Interviewer: A methionine on a target helix lies among the binder's hydrophobic side chains. It belongs to RsmD, the 16S rRNA (guanine(966)-N(2))-methyltransferase from the Terrabacteria group.

The target sequence is: MRIVGGKHRGRQLKRVEKQTTRETADMVKVAVFNMLLSHMDGTVLDLFAGSGAYGIEAISRGVKHAIFVDHDKDACLTIKHNVEMIGETDASTIYNMSYETFLKTKLEGYTFDVVFLDPPYALNVYEDVISMLEPYINDSGVVVCESDKKLDLPEQIKSLHQIKEKMYGIKKITIYQK

The starting 77-residue minibinder is: SLVTPEELDGLDFEDYSEAQMQAAGRLAREAARRAAEELGLSPEEEFEAFLRALLKAAPAVKAIERGEPFTYESFLQ

Folding the sequences together gives this model.
């Protein structure tokens, strides 16, 4: 997978093993960031980060700080490698912990302008996670959910409302805005 | 030349099936590979060719499904 836009465009990212094709992953990422053109500033949270593809793309496009969370040590080492390769270590904070531990212990002191939620689909944790994050999302901040296309997500969660819902193959992108 | 943010914003494969997404991706990748071979492109230049091909690949997949003839020569124009 490559960085598609911004100052690091064209740089090759190291991947955690996935079954999706490289082309399909690039296509979905292009689509997601086309929906976020006015939101590439401030602080991003990549809560189920994997290789950090979403958070790193956001940094490349002008976001000032990215927080990456993944419980998998190999994923966190991959994120570290990728941010070091592009010289963005100082813009990056990596937590090797579960999303539950992060939400319980690390939220105080943060506010977010963009949140990426790409959990394993079997978890179906979107509503609970978004509810917990809502007080920490800045005005007009967005939450970007990648889910199975068959999953119905609530129209509203606290002050957050769906502003977009789009399908790409077997995936659905849902965007909430505060 | 680089694909502009405005050109990327025009990319539209919403509601494509998984098969259509994969077909568009494969078509754009193969077109980029052929351009790279013909023009001696670097890996970064080939990725730019892939992005540019992807802009055209979505309608091309639908045209092929309708039975329209396809060549990489005309697609790369």
């Amino acid at each position: 997978m490559r960085i598609v836009g911004g100052k690091h465009r064209g740089r090759q990212l190291k991947r955690v093993e996935k079954q999706t094709t490289r082309e399909t992953a690039d296509m979905v990422k292009v689509a997601v960031f086309n929906m976020l053109l006015s939101h590439m500033d401030g602080t991003v949270l990549d809560l189920f980060a994997g290789s950090g593809a979403y958070g790193i793309e956001a940094i490349s496009r002008g976001v000032k700080h990215a927080i990456f969370v993944d419980h998998d040590k190999d994923a966190c080492l991959t994120i570290k490698h990728n941010v070091e390769m592009i010289g963005e270590t100082d813009a990056s904070t990596i937590y090797n912990m579960s999303y539950e531990t992060f939400l319980k212990t690390k939220l105080e002191g943060y506010t977010f302008d963009v949140v990426f939620l790409d959990p394993p689909y079997a978890l179906n944790v979107y509503e609970d996670v978004i509810s917990m994050l809502e007080p920490y999302i800045n005005d007009s901040g967005v939450v970007v959910c990648e889910s199975d296309k068959k999953l119905d997500l609530p129209e509203q969660i606290k002050s957050l409302h769906q502003i977009k819902e789009k399908m790409y193959g077997i995936k659905k992108i849902t965007i909430y805005q505060k | 030349s680089l694909v502009t943010p405005e050109e990327l914003d025009g990319l539209d494969f919403e509601d494509y099936s998984e098969a259509q997404m994969q077909a568009a991706g494969r078509l754009a990748r193969e077109a980029a590979r052929r351009a790279a071979e013909e023009l001696g492109l670097s890996p970064e230049e080939e990725f730019e060719a892939f992005l540019r091909a992807l802009l055209k690949a979505a309608p091309a997949v639908k045209a092929i499904e309708r039975g329209e003839p396809f060549t990489y020569e005309s697609f790369l124009q």

What kind of evidence is there?

Designer: All the structures and binding effects here are computed, and none is measured. Each design mutates the parent, meaning the best binder so far.

Interviewer: The binder's loop residue L11 rests against target V30. Does L11T weaken the interaction?

Designer: Yes, the predicted interaction is far weaker, and the binder can't be placed reliably. Threonine is probably too short and polar to cover that valine as leucine does.

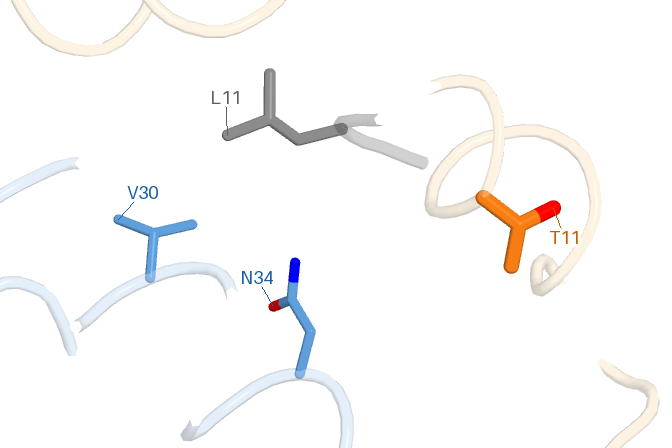
L11T is laid onto the parent's pose near target V30 and N34, with the old side chain gray, the new one orange and target residues blue. Throughout, dashed lines are the polar contacts of just the one model drawn; only those that persist from model to model count as bonds in the text.

Interviewer: Y16, in the same loop, forms a backbone-to-backbone hydrogen bond with target G169. What's Y16M likely to do to binding?

Designer: Likely nothing. A few contacts elsewhere drop out, but methionine keeps that bond, presumably because it doesn't involve the side chain. The parent stays.

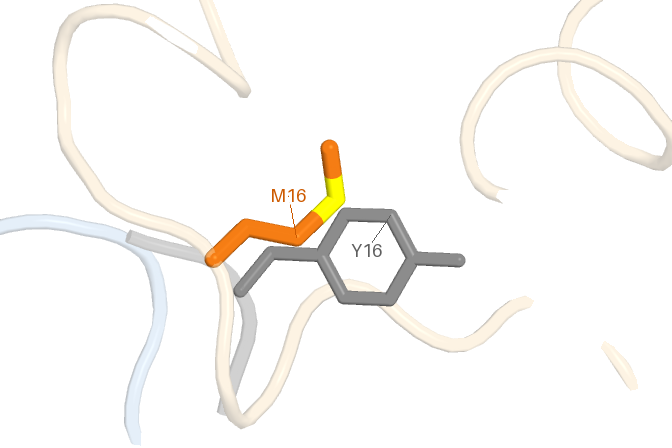
The binder is shown around Y16M.

Interviewer: F50, on helix 3, touches target E23. Is F50W, together with Y16F, predicted to improve on the parent?

Designer: Yes, an improvement, and both are carried forward. F16 keeps the backbone bond, while W50 lies against target D26. The larger ring may cover more surface, though neither mutation can be credited alone.

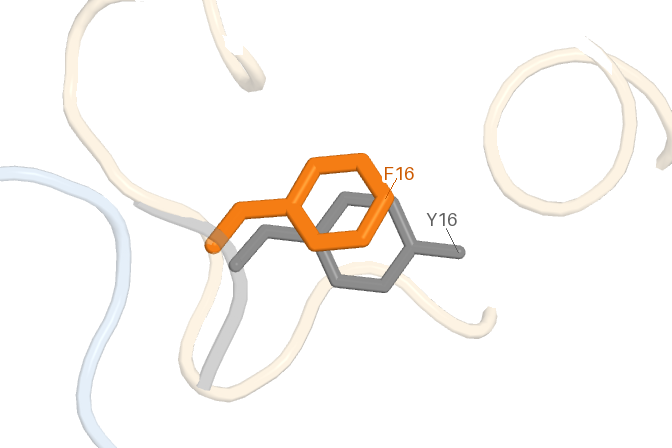
Y16F is seen close up.

Interviewer: Loop residue F13 sits against target M27 and Y168, while Q22 on helix 2 grazes target T21 and T24. Is binding impaired by F13H with Q22F?

Designer: Yes, severely, in the prediction. H13 gives up that packing and makes a backbone hydrogen bond to target K166, and F22 meets target T21. Losing hydrophobic cover is a plausible cause, but Q22F may contribute.

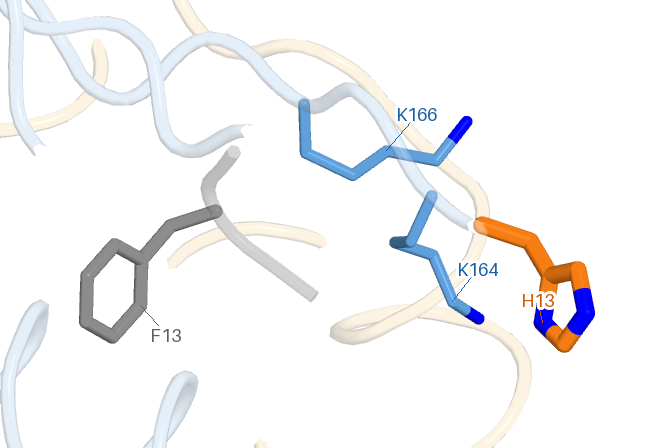
F13H is shown near target K164 and K166, with the parent laid onto the new pose.

Interviewer: The binder's G10, on helix 1, has no lasting contact with the target. Does G10R weaken the interaction?

Designer: No, the modelled interaction is essentially unaffected. The arginine finds no steady partner either, and it isn't kept.

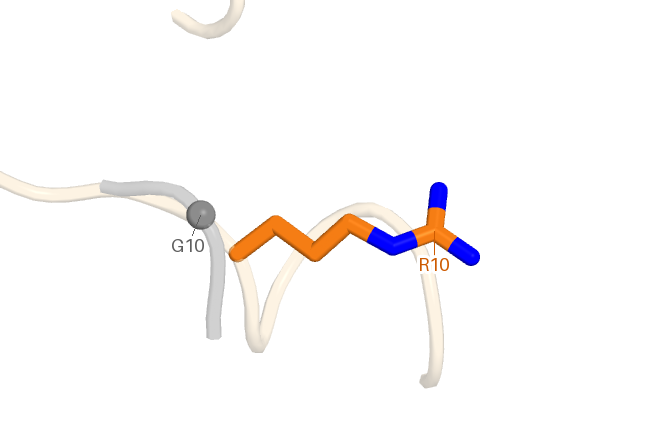
The view centres on G10R in the binder.

Interviewer: A24, on helix 2, only brushes target M27. What's A24L likely to do?

Designer: Likely nothing. Leucine does reach the methionine, but the binder's F13, M21 and L54 already surround it, so more cover may be redundant. Alanine stays.

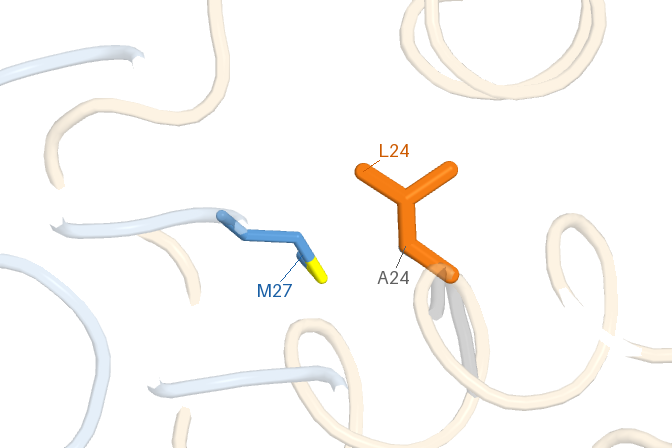
A24L appears beside target M27.

Interviewer: L2, in the binder's opening loop, makes glancing contact with target R9. Is L2E predicted to be an improvement?

Designer: Yes, and it becomes the parent. E2 lies along target R9 and forms a salt bridge with it. That charge pairing seems to outweigh the loss of the backbone hydrogen bond from binder V3 to the same arginine.

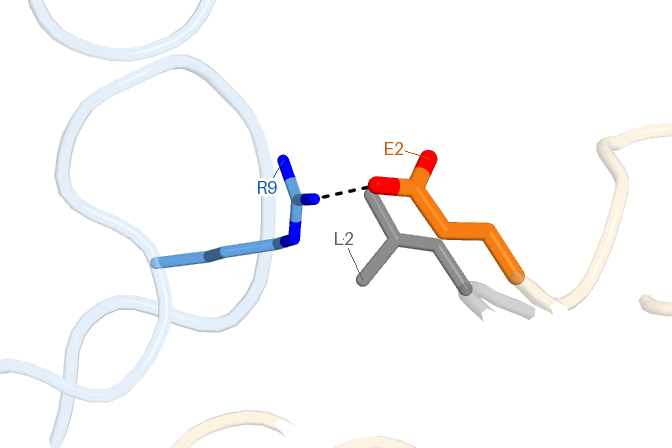
L2E is shown with target R9.

Interviewer: Is binding impaired by F13L, which replaces the ring against target M27 and Y168?

Designer: Yes, predicted binding is impaired. Leucine still touches both residues, so hydrophobic contact alone seems insufficient. A broad, nonpolar ring probably fits methionine and tyrosine better, which would also suit the result with histidine.

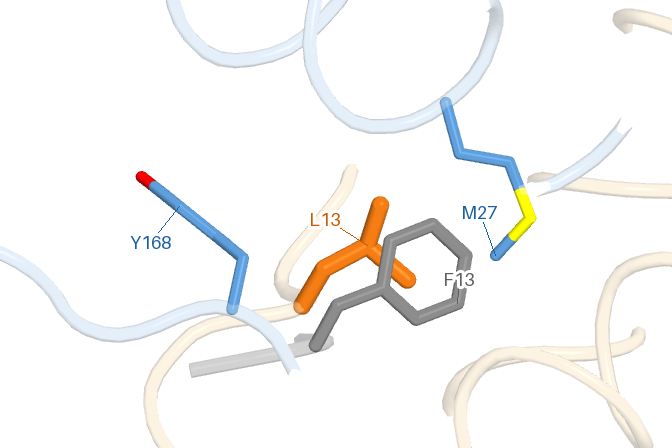
F13L is drawn with target M27 and Y168.

Interviewer: E18, on helix 2, leans on target I170 and hydrogen-bonds to its backbone, while A24 skims target M27. Does E18K with A24T weaken the interaction?

Designer: Yes, the computed interaction is far weaker. K18 loses the bond and hardly reaches target G169 and I170, while T24 contacts the methionine. Lysine's side chain can't accept a hydrogen bond as glutamate's does, making it the likelier cause, though the pair isn't separated.

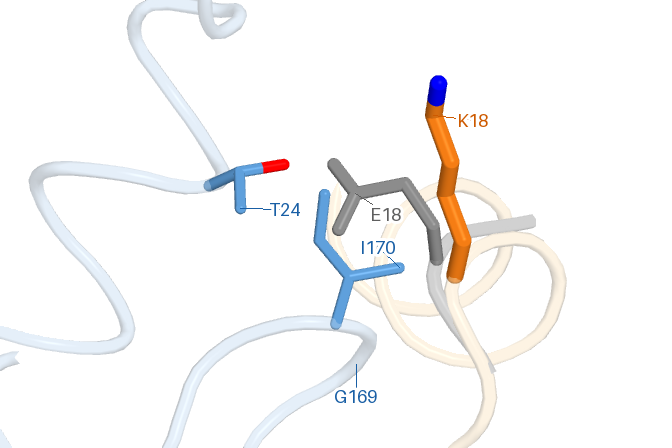
E18K appears with target T24, G169 and I170.

Interviewer: Loop residue S17 just reaches target G169, and G25 on helix 2 grazes target E23 and M27. What are S17T and G25T likely to do to binding?

Designer: Likely diminish it. T17 remains peripheral, T25 presses against target E23 and T24, and binder L8 leaves target V30. Other contacts appear nearby, so the contacts don't clearly explain the decline.

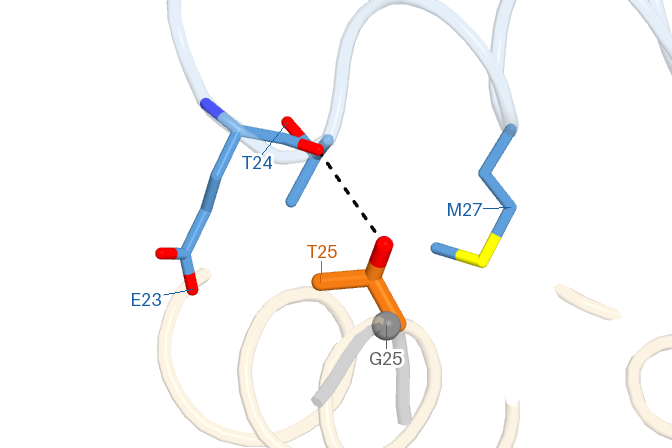
G25T is shown with target E23, T24 and M27.

Interviewer: F47, on helix 3, lies across target R2, V4, R9 and G10. Is F47N predicted to improve on the parent?

Designer: Yes, an improvement, and it's carried forward. N47 still touches target V4 and G10, and it hydrogen-bonds to that valine's backbone. A small amide may satisfy an exposed backbone group that a ring can only cover.

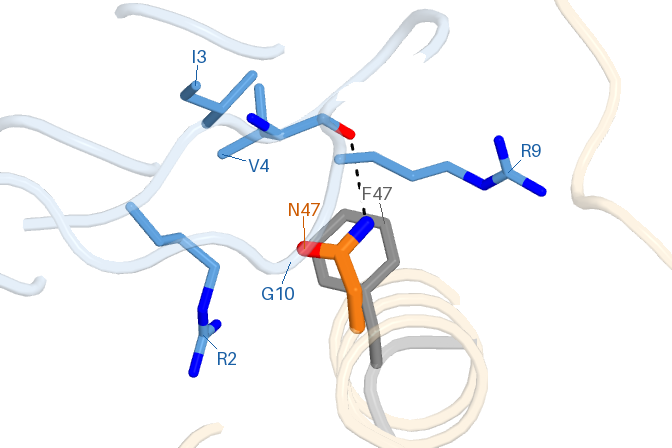
F47N is drawn among target R2, I3, V4, R9 and G10.

Interviewer: S74, on helix 4, has no regular partner on the target. Is binding impaired by S74E?

Designer: No, it's predicted to be preserved, probably because glutamate doesn't engage the target either. The parent stays.

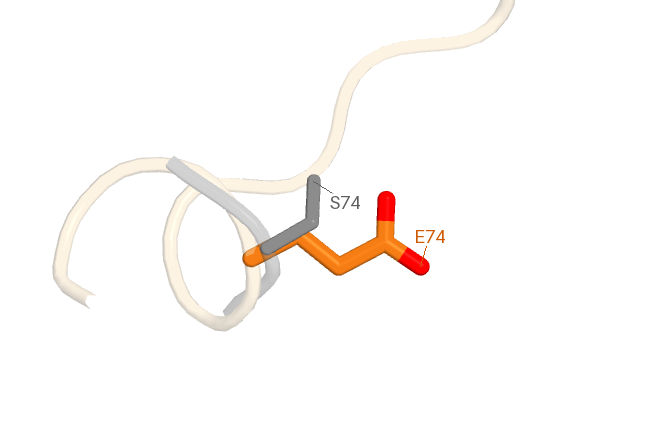
S74E is seen close up.

Interviewer: Loop residue E14 rests on target K166 and forms a salt bridge with it. Does E14D weaken the interaction?

Designer: No, it's essentially unaffected in the prediction. D14 keeps both contacts and adds a hydrogen bond to the backbone of target M167. Either acid seems to serve, and E14 remains.

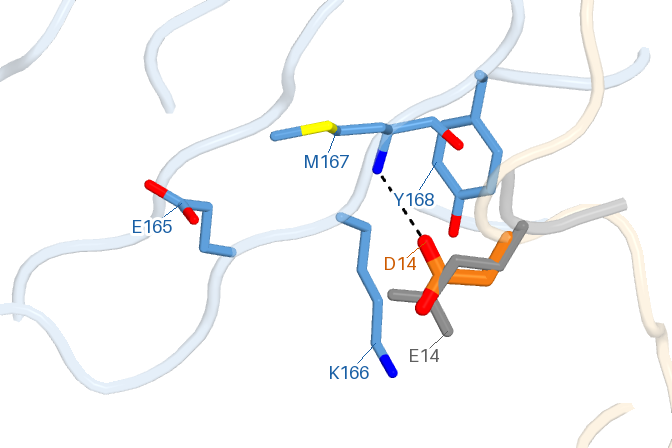
E14D appears beside target E165, K166, M167 and Y168.

Interviewer: F16 pairs its backbone with target G169. What's F16L likely to do?

Designer: Likely nothing, so F16 stays. That bond fades, as does the one between binder D15 and target M167. The contacts don't explain why this costs so little.

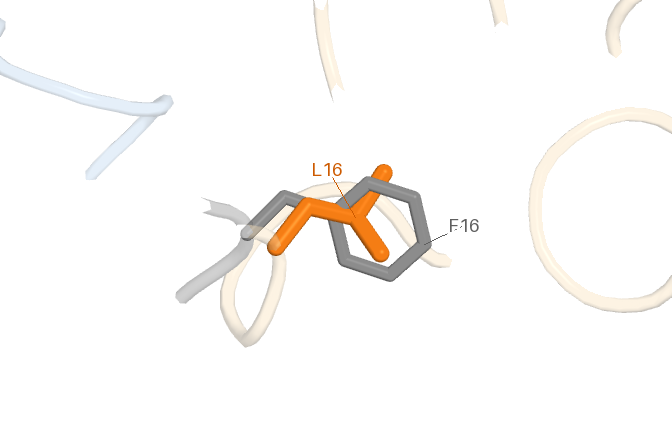
The binder is shown around F16L.

Interviewer: Neither L27 on helix 2 nor A58 on helix 3 touches the target consistently. Is L27I with A58G predicted to be an improvement?

Designer: Yes, and both enter the parent. Neither new residue makes steady contact, but binder E14 now reaches target Y168. A small shift in the binder's helices could be responsible, though the cause and each mutation's share are unclear.

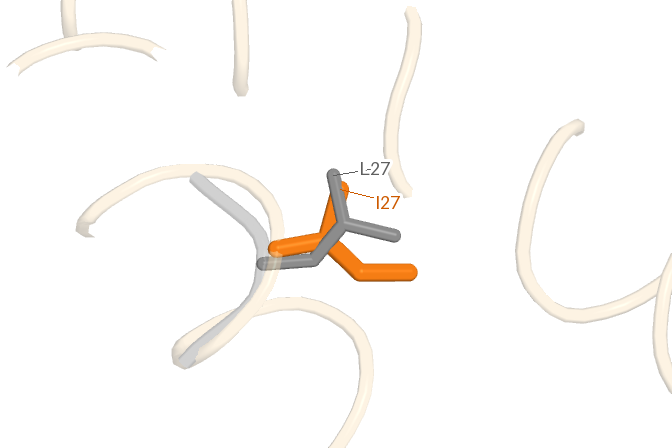
The view centres on L27I in the binder.

Interviewer: P5, on helix 1, touches target L37 and makes a backbone hydrogen bond to target N34. L54, on helix 3, sits against target M27. Is binding impaired by P5G with L54E?

Designer: Yes, predicted binding is greatly impaired, and no dependable bound arrangement emerges. Burying a charge beside the methionine is probably costly, and glycine may loosen helix 1. Either could be responsible.

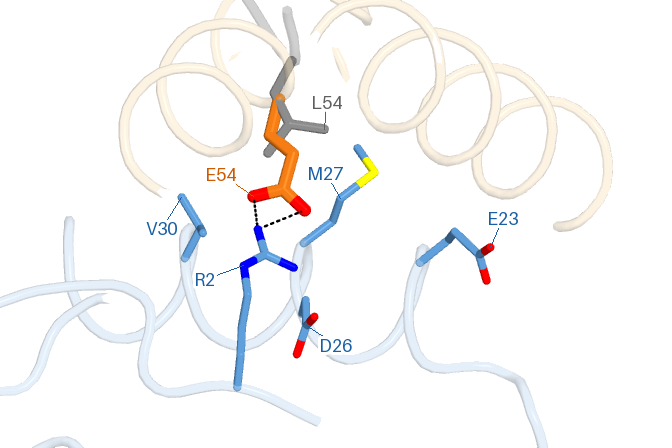
L54E is shown with target R2, E23, D26, M27 and V30.

Interviewer: On helix 3, E44 forms a salt bridge with target R9, and L51 touches target V30. Does E44Y with L51E weaken the interaction?

Designer: Yes, the modelled interaction is far weaker. Y44 touches the arginine without pairing charges, and although E51 forms a salt bridge to it, binder E48 loses its own. The new bridge apparently can't repay the lost ones and the lost hydrophobic contact, but the two effects aren't separable.

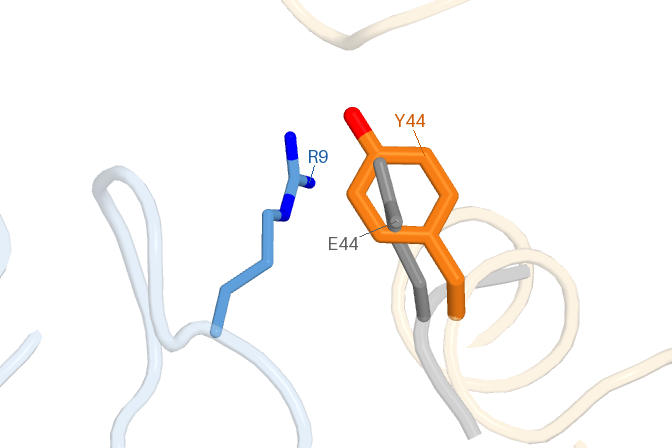
E44Y is drawn beside target R9.

Interviewer: E2 pairs with target R9, and F16 bonds to the backbone of target G169. What are E2L and F16G likely to do to binding?

Designer: Likely diminish it. L2 has no steady contact, G16 hardly meets the target, and binder E48 loses its salt bridge. This agrees with the earlier gain from L2E, though a more flexible loop may also contribute.

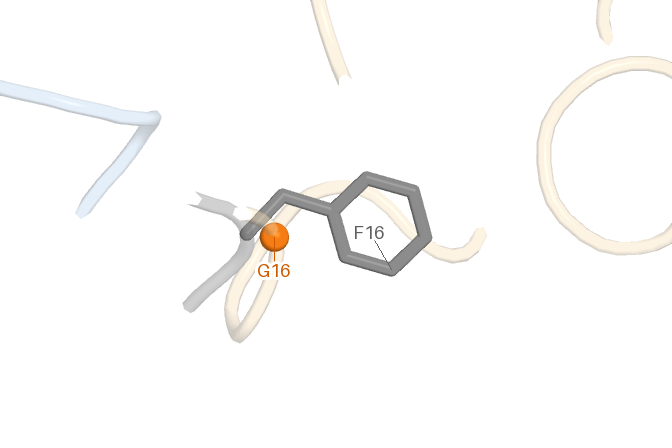
F16G is seen close up.

Interviewer: Which design comes out best overall?

Designer: The one carrying L2E, Y16F, L27I, F47N, F50W and A58G. It is predicted to bind far better than the start, with a confidently modelled interface.

Its sequence is: SEVTPEELDGLDFEDFSEAQMQAAGRIAREAARRAAEELGLSPEEENEAWLRALLKAGPAVKAIERGEPFTYESFLQ

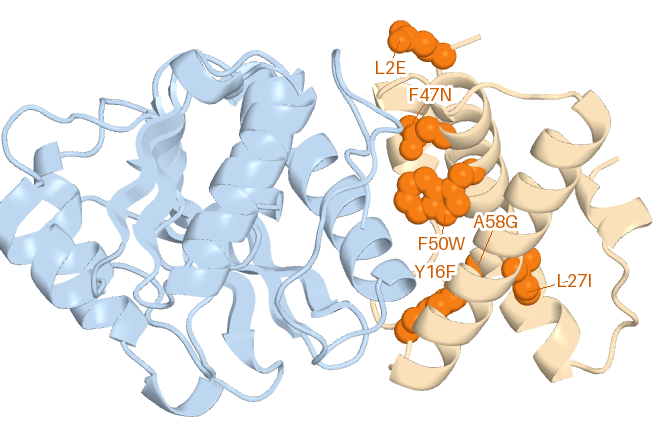
The whole final complex shows the target in pale blue and the binder in pale orange, with side chains that differ from the start as orange spheres.

Interviewer: What does this target want from a binder?

Designer: The predictions favor hydrophobic cover over target M27, V30 and Y168. That means phenylalanine at binder position 13, supported by L8, L11, M21, W50, L51 and L54. Around that core, they favor acids at binder positions 2, 44 and 48 for target R9, and either acid at 14 for target K166. Binder N47 and E18 supply hydrogen bonds to the target's backbone at V4 and I170, respectively. Binder position 16 accepts several bulky side chains.

They disfavor replacing the ring at binder position 13 or putting a small polar residue at 11. On the less certain evidence of paired mutations, they also argue against acids at 51 and 54, and lysine at 18. Added contact alone, as with A24L, brings no expected gain.